The surface this 70-residue minibinder covered on 8-oxo-dGTP diphosphatase from Bacteroidota was largely acidic: a helix rich in carboxylates, flanked by loops that offered more glutamates, exposed backbone and a few small nonpolar side chains.

Target sequence: MKHYKVVAAVIEHEGAVLCTQKGEHNYPYLSYKYEFPGGKVEHGERDEDALIREIDEELALCIRVNRKIAVVNHQYPDFMITLTAFHCNSTSREVTLVEHLHAVWLPKEKLKTLAWAAADQPILQYL

Starting binder: MREEVARAYVRAFREGGYAGASAFRRRFLRENGRTAETIEVYRLMRRASRRYRRSRDGRSFPFYVREAFQ

Folding the sequences together gives this model.
């Protein structure tokens, strides 16, 4: 079974957290789900640098990575994921939806109102 | 227009490496707005940088920019 190791950014700006929505996905359980944005760490790359790079590439947003806040191991029907989440800050809320369907900035108490991808849902406990 | 952007992107990488290229992509969006066309051009620039970073064939950054912008 395929096992992905990814990093995710919990990006905060002035009390709100960035939430990004996936588009239609080959795996139905991921289609239109919300996630904390991120991606795979490349060979020789530090986790924090991978996050900065992925968020720049996917959203054209500059972030500062503060600290690791969670590691989630989750088994989906077709693959396993180890997701390492970091608390981050941005200087702006202006994002470009290069790959994502939608994005919204929500206060922490409103995060549970979204339909999160299963691997991302445990991260909410640490916020 | 795309040719001019491609050349400027190559210059940005030559002058500042991946950080220069990243700054150029953000500036490009800032100066030209976020439209379907500019987002497509942004994707081409991103593809070129990703291909170059992952490449093992010794080809240059300008080669991958040209490839992406065809």
């Amino acid at each position: 079974m395929k096992h992905y190791k990814v990093v995710a950014a919990v990006i905060e700006h002035e009390g709100a957290v960035l939430c990004t929505q996936k588009g239609e996905h080959n795996y139905p359980y991921l289609s239109y789900k919300y996630e904390f944005p991120g991606g795979k760490v490349e060979h020789g790359e530090r986790d924090e640098d991978a996050l900065i790079r992925e968020i720049d590439e996917e959203l054209a947003l500059c972030i500062r990575v503060n600290r690791k806040i969670a590691v989630v191991n989750h088994q989906y029907p077709d693959f396993m994921i180890t997701l390492t989440a970091f608390h981050c800050n941005s200087t702006s809320r202006e994002v470009t939806l290069v790959e994502h369907l939608h994005a919204v900035w929500l206060p922490k108490e409103k995060l549970k109102t979204l339909a999160w991808a299963a691997a991302d849902q445990p991260i909410l406990q640490y916020l | 227009m795309r040719e001019e952007v491609a050349r400027a992107y190559v210059r940005a990488f030559r002058e500042g490496g991946y950080a220069g290229a990243s700054a150029f992509r953000r500036r490009f969006l800032r100066e030209n707005g976020r439209t379907a066309e500019t987002i497509e051009v942004y994707r081409l620039m991103r593809r070129a940088s990703r291909r170059y970073r992952r490449s093992r064939d010794g080809r240059s950054f300008p080669f991958y920019v040209r490839e992406a912008f065809q």

All structures and effects on binding described here were computed, not measured, and may be mistaken.

At the start, S22, R25 and R26 on the binder's second helix converged on target D56. Binder L29, R34 and I39 gathered around target T96, while binder Y42 and R43 rested against target V98. Farther along the third helix, binder R46, R50, R53 and R54 faced the target's glutamates E99, E54, E57 and E42. Each step swapped residues in the best binder so far, called the reference, and was compared with it.

Step 1, R34->G + Y42->F + R46->M, ranked lower than the starting design. In the binder's loop, R34 had paired with target E94 and hydrogen-bonded to target T96. On the third helix, Y42 had bonded to the backbone of target D56, and R46 had formed a salt bridge with target E99. The variant could not be placed reliably. Stripping away these polar groups was a plausible cause, though their separate costs were unknown.

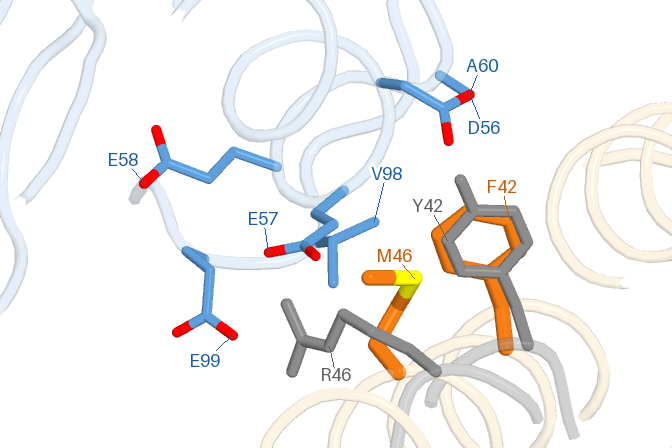
Y42->F + R46->M near target D56, E57, V98 and E99, with old side chains in gray, new ones in orange and target residues in blue. Dashes in these pictures mark polar contacts in a single prediction; the description keeps to bonds found in a majority of the models.

Step 2, A21->L + R34->K, was predicted to bind far better and became the reference. The lysine kept the arginine's links to target E94 and T96 and added a hydrogen bond to the backbone of target V95. Binder I39 and R46 lost their packing against target T96 and E99, respectively. Position 21, on the second helix, had no lasting target contact before or after. Lysine may have fitted the loop better, or leucine may have steadied the binder's fold, but neither swap was tested alone.

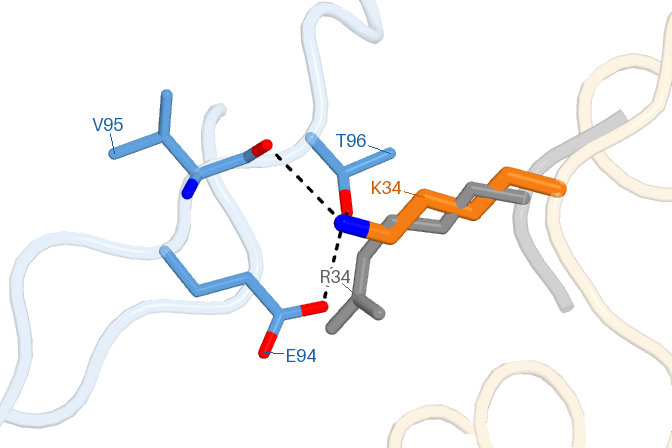
R34->K beside target E94, V95 and T96.

In step 3, E3->R + R14->E + Y18->S ranked higher, and all three swaps were carried forward. These positions, on the binder's first and second helices, did not engage the target consistently in either design. Elsewhere, binder R46 gained a salt bridge with target E54. An indirect effect was possible, but the swapped residues' own contacts did not explain the gain.

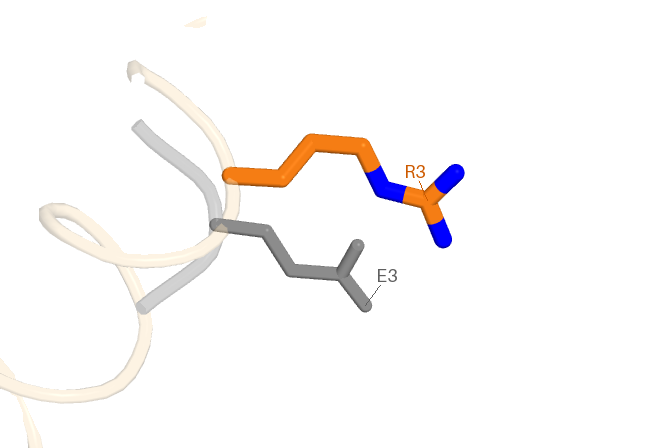
E3->R on the binder, with no target residue near enough to be drawn.

The pair in step 4, K34->E + R54->E, ranked far lower. The loop glutamate still touched target T96 but lost the lysine's bonds to target E94 and V95. On the third helix, binder position 54 went from a salt bridge with target E42 to a like charge beside it. Binder Y42 also lost its bond to the backbone of target E57. Repulsion from the acidic surface probably contributed at one or both positions.

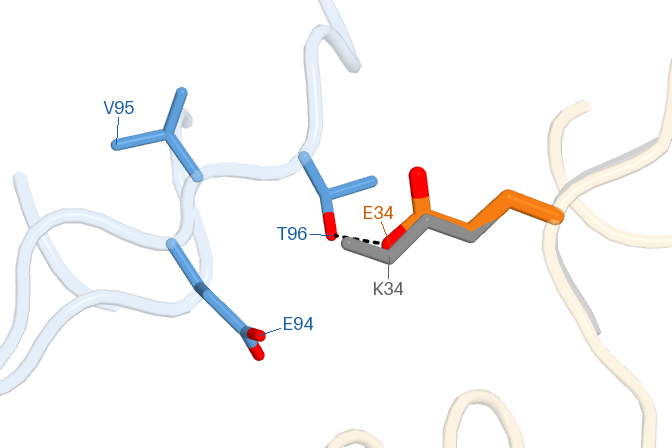
K34->E next to target E94, V95 and T96.

Step 5 introduced S22->N + R26->L + Y42->R and was predicted to bind far worse. Binder S22 and R26 had both held target D56, with R26 also reaching target L61 and C62. Binder Y42 had bonded to the backbone of target D56 and E57 while lying against V98. No dependable pose emerged. Leucine cannot pair with a carboxylate, and a flexible arginine may have been a poor substitute for tyrosine's rigid ring and hydroxyl.

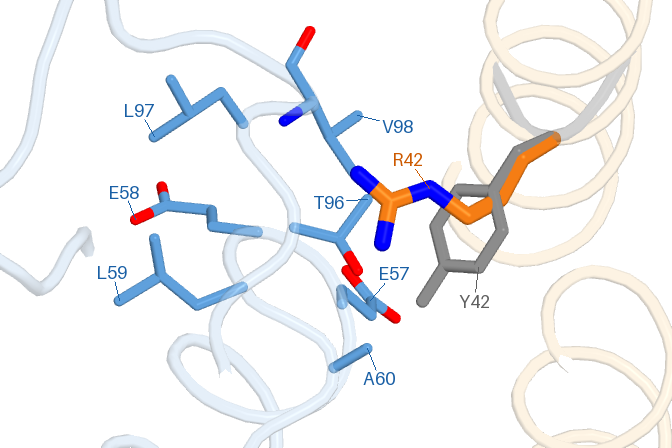
Y42->R, overlaid on the reference pose, among target E57, A60, T96 and V98.

With R30->A + R54->N, step 6 ranked far lower. Binder R30, on the second helix, had no regular partner on the target, whereas R54 had formed a salt bridge with target E42. The variant's placement was uncertain. It carried less positive charge, but the contacts could not show which swap mattered or why the drop was so large.

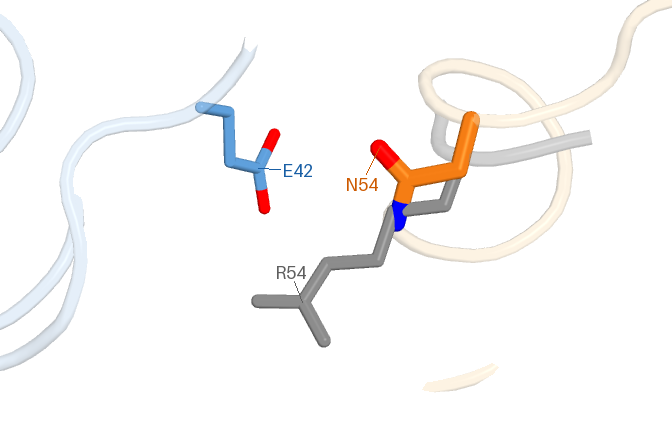
R54->N beside target E42.

Step 7, I39->L + R46->H + R50->A, was predicted to bind far worse. Of these third-helix residues, I39 had only grazed the target loop from T96 to V98, and R50 had only brushed target E57. R46, however, had formed salt bridges with target E54, E57, E58 and E99. Histidine is shorter and mostly neutral, which made that swap the likeliest cause, although it was not isolated and the variant had no trustworthy pose.

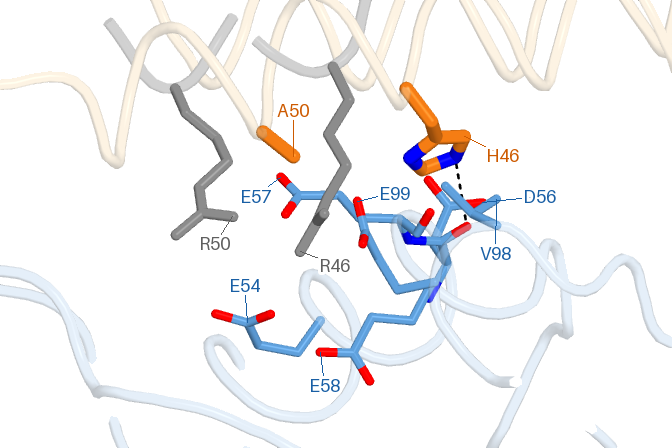
R46->H + R50->A facing target E54, E57, E58 and E99.

In step 8, L44->Y + R54->N ranked far below the reference. Binder L44, on the third helix, had made no sustained target contact, and the other swap again removed the charge opposite target E42. The complex could not be modelled with confidence. A bulkier tyrosine might have disturbed the binder's own packing, but the interface offered no evidence on that point.

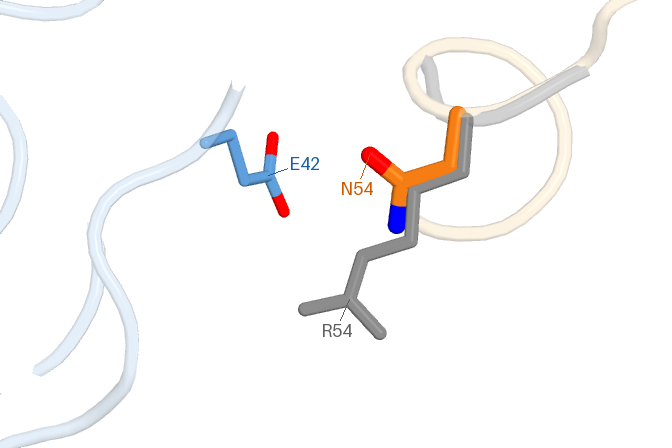
R54->N near target E42, with the variant laid onto the reference pose.

Step 9 combined S22->Q + I39->T + R43->Q and was predicted to bind far worse. Binder S22 had hydrogen-bonded to target D56, I39 had skimmed the loop around target L97, and R43 had lain against target V98 while bonding to its backbone. All the replacements can form hydrogen bonds, yet no settled pose was found. Reach and shape may therefore have mattered as much as polarity.

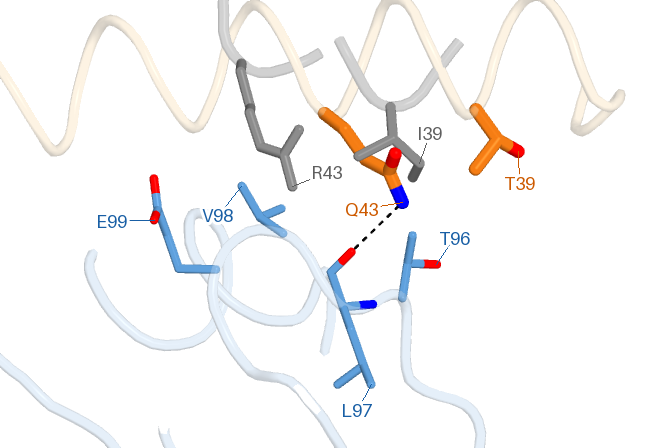
I39->T + R43->Q along target T96, L97, V98 and E99.

Step 10, R47->D + R54->N + F63->D, was predicted to bind better and became the reference. Binder N54 held target E42 through a hydrogen bond in place of the salt bridge. Positions 47 and 63, on the third and fourth helices, had no persistent target contact in either form. Binder R50 gained salt bridges with target E57 and E58, while R46 gave up those with target E54 and E57, and binder R53 stopped packing against the target's own R53.

Because R54->N had also appeared in steps 6 and 8, the outcome evidently depended on the accompanying swaps. The aspartates may have helped redirect the binder's arginines. The gain also came with a more negative binder, so net charge alone was a poor guide.

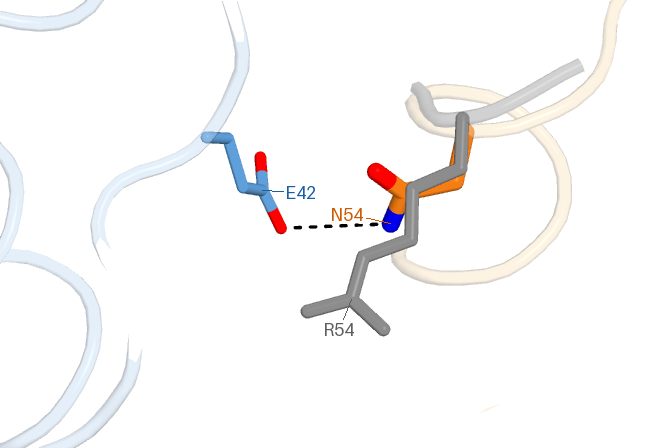
R54->N opposite target E42.

For step 11, R26->M + L29->K + R46->M, the ranking was far lower. Binder R26 had paired with target D56, and R46 with target E58 and E99, while L29 on the second helix had leaned on target T96. The variant gave no reliable pose. Methionine keeps much of arginine's length without its charge, so the result suggested that packing could not replace those salt bridges, though the lysine at a nonpolar contact could also have hurt.

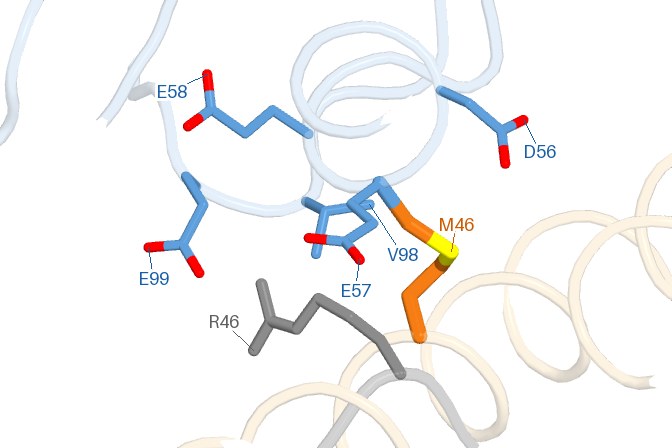
R46->M near target E57, E58, V98 and E99.

Step 12, R26->F + R53->L, was predicted to bind far worse. Binder R26 had bonded to target D56 and the backbone of L61. On the third helix, binder R53 had bridged target E42 and E57, despite lying close to target R53. Where the variant sat was unclear. Any relief from that like charge was apparently outweighed by placing nonpolar groups at two acidic sites.

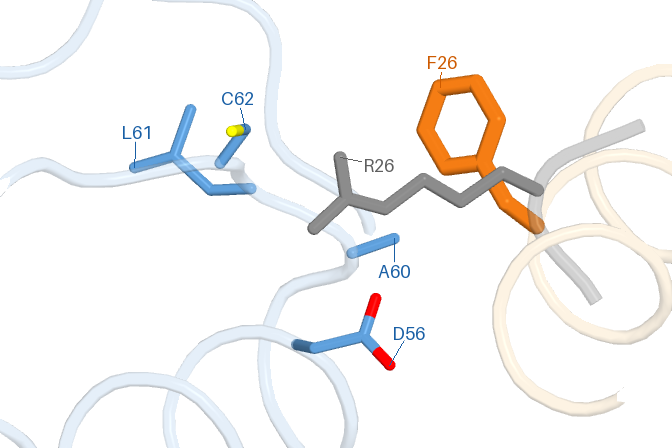
R26->F beside target D56, A60, L61 and C62.

In step 13, S22->A + R26->Y + R53->H ranked far lower. The swaps removed both the hydroxyl and one of the positive charges that had met target D56, along with the arginine between target E42 and E57. No convincing pose remained. Tyrosine and histidine can donate hydrogen bonds, but probably could not match arginine's attraction to carboxylates.

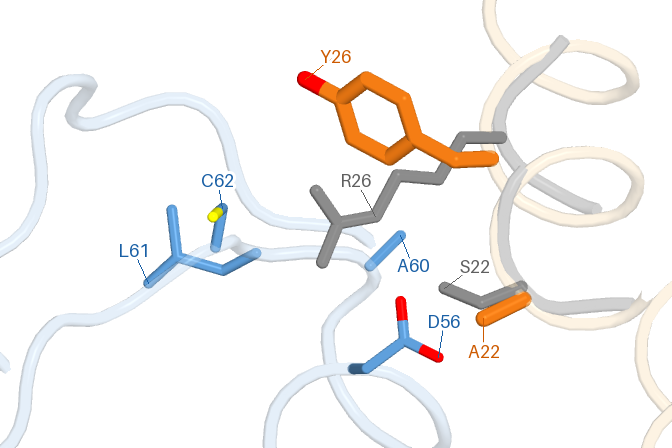
S22->A + R26->Y, superimposed on the reference pose, near target D56, L61 and C62.

The variant in step 14, R26->Y + Y42->H + R53->Q, was predicted to bind far worse. Besides losing the same two arginines, it shortened binder Y42, which had reached the backbone of target D56 and E57 while nestling against A60 and V98. Histidine may have been too small to do both jobs, but without a secure pose its effect could not be told apart from the lost charges.

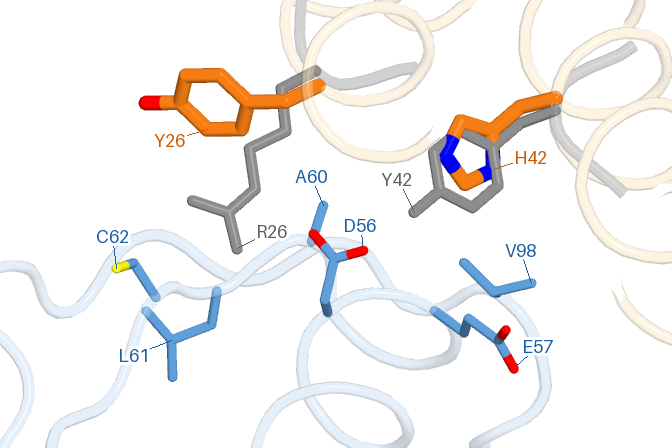
R26->Y + Y42->H, laid onto the reference pose, with target D56, E57, A60, C62 and V98.

Step 15 made the swaps R26->S + R50->T and ranked far lower. Binder R26 had engaged target D56, L61 and C62, and R50 had paired with target E57 and E58. The variant's position on the target was unresolved. Small hydroxyl side chains presumably lacked both the reach and the charge to hold the acidic helix.

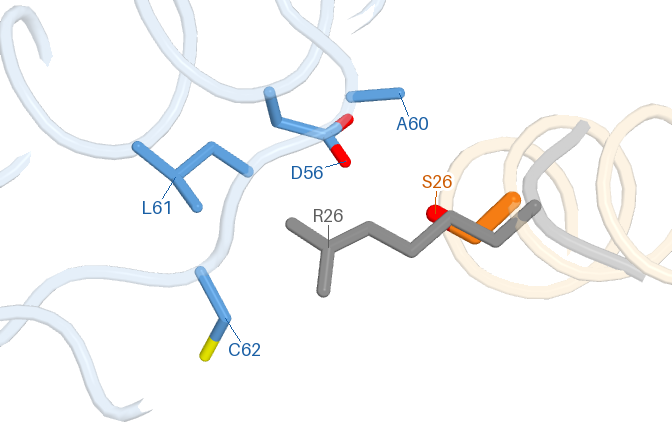
R26->S, set onto the reference pose, beside target D56, A60, L61 and C62.

With K34->H + R50->W + R53->Y, step 16 was predicted to bind far worse. Rings replaced the binder lysine that had met target E94, V95 and T96 and the arginines that together had met target E42, E57 and E58. No pose could be trusted. Lost salt bridges and added bulk along the third helix were both plausible causes.

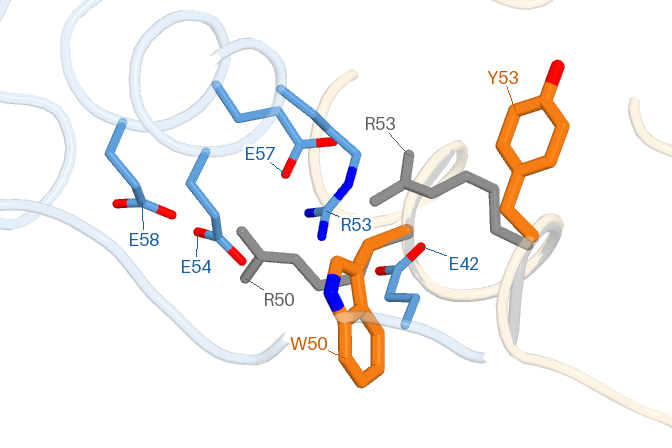
R50->W + R53->Y, overlaid on the reference pose, facing the target's E42, R53, E54, E57 and E58.

Step 17, K34->S + I39->L + R43->K, ranked about level with the reference and was not carried forward. Binder S34 lost the lysine's bonds and only brushed target T96, while L39 remained as marginal as the isoleucine. Binder K43 still lay against target V98 but lacked the backbone hydrogen bond, and R46 stopped packing against target E99. These contacts thus seemed dispensable in this combination, which cautioned against crediting the gain in step 2 to K34 alone.

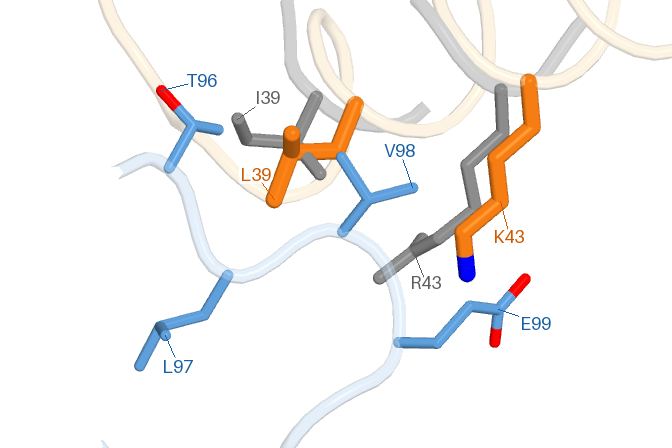
I39->L + R43->K alongside target T96, L97, V98 and E99.

Step 18, R46->P + R56->M, ranked lower. Binder P46 still touched target E57 but lost the salt bridges with target E58 and E99, and binder R50 lost its own with target E57 and E58. Binder loop position 56 gave up a glancing contact with target H43, and R26 shifted its packing from target C62 to A60. Proline removed a charge and may also have distorted the third helix, which would account for the losses one turn away.

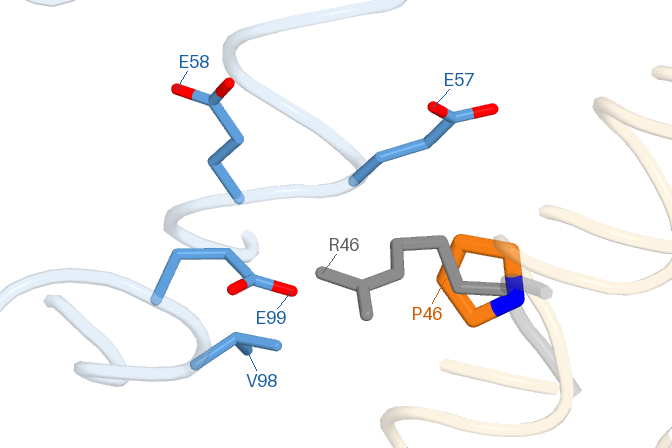
R46->P near target E57, E58, V98 and E99.

The best design overall came from step 10. It carried E3->R + R14->E + Y18->S + A21->L + R34->K + R47->D + R54->N + F63->D, had a confidently modelled interface, and was predicted to bind far better than the start.

Final binder: MRREVARAYVRAFEEGGSAGLSAFRRRFLRENGKTAETIEVYRLMRDASRRYRNSRDGRSFPDYVREAFQ

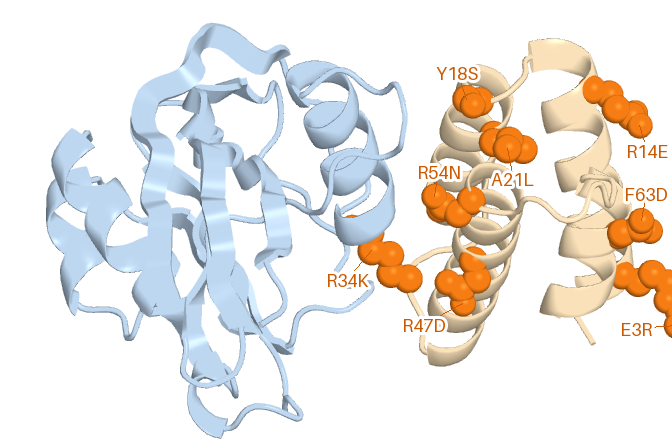
The whole final complex, with the target in pale blue, the binder in pale orange and side chains that differ from the start as orange spheres.

The predictions favored long, positive side chains aimed at particular carboxylates. Binder R25 and R26, supported by the small hydroxyl of S22, held target D56, while binder R46, R50 and R53 covered target E57, E58, E99 and E42. Between these groups, binder Y42 combined backbone hydrogen bonds with packing against target A60 and V98, and L29 supplied a nonpolar contact with target T96. Every variant that replaced binder S22, R26, L29, Y42, R46, R50 or R53 ranked lower, although always with other swaps present, and R25 was never varied.

The edges were more tolerant. In suitable combinations, binder position 34 accepted lysine or serine, 39 isoleucine or leucine, 43 arginine or lysine, and 54 arginine or asparagine. Every gain also included swaps away from the interface, so those positions could not be dismissed. The predictions disfavored glutamates placed together opposite target E94 and E42, proline within the third helix, and neutral replacements for the central arginines, whether small, nonpolar or aromatic.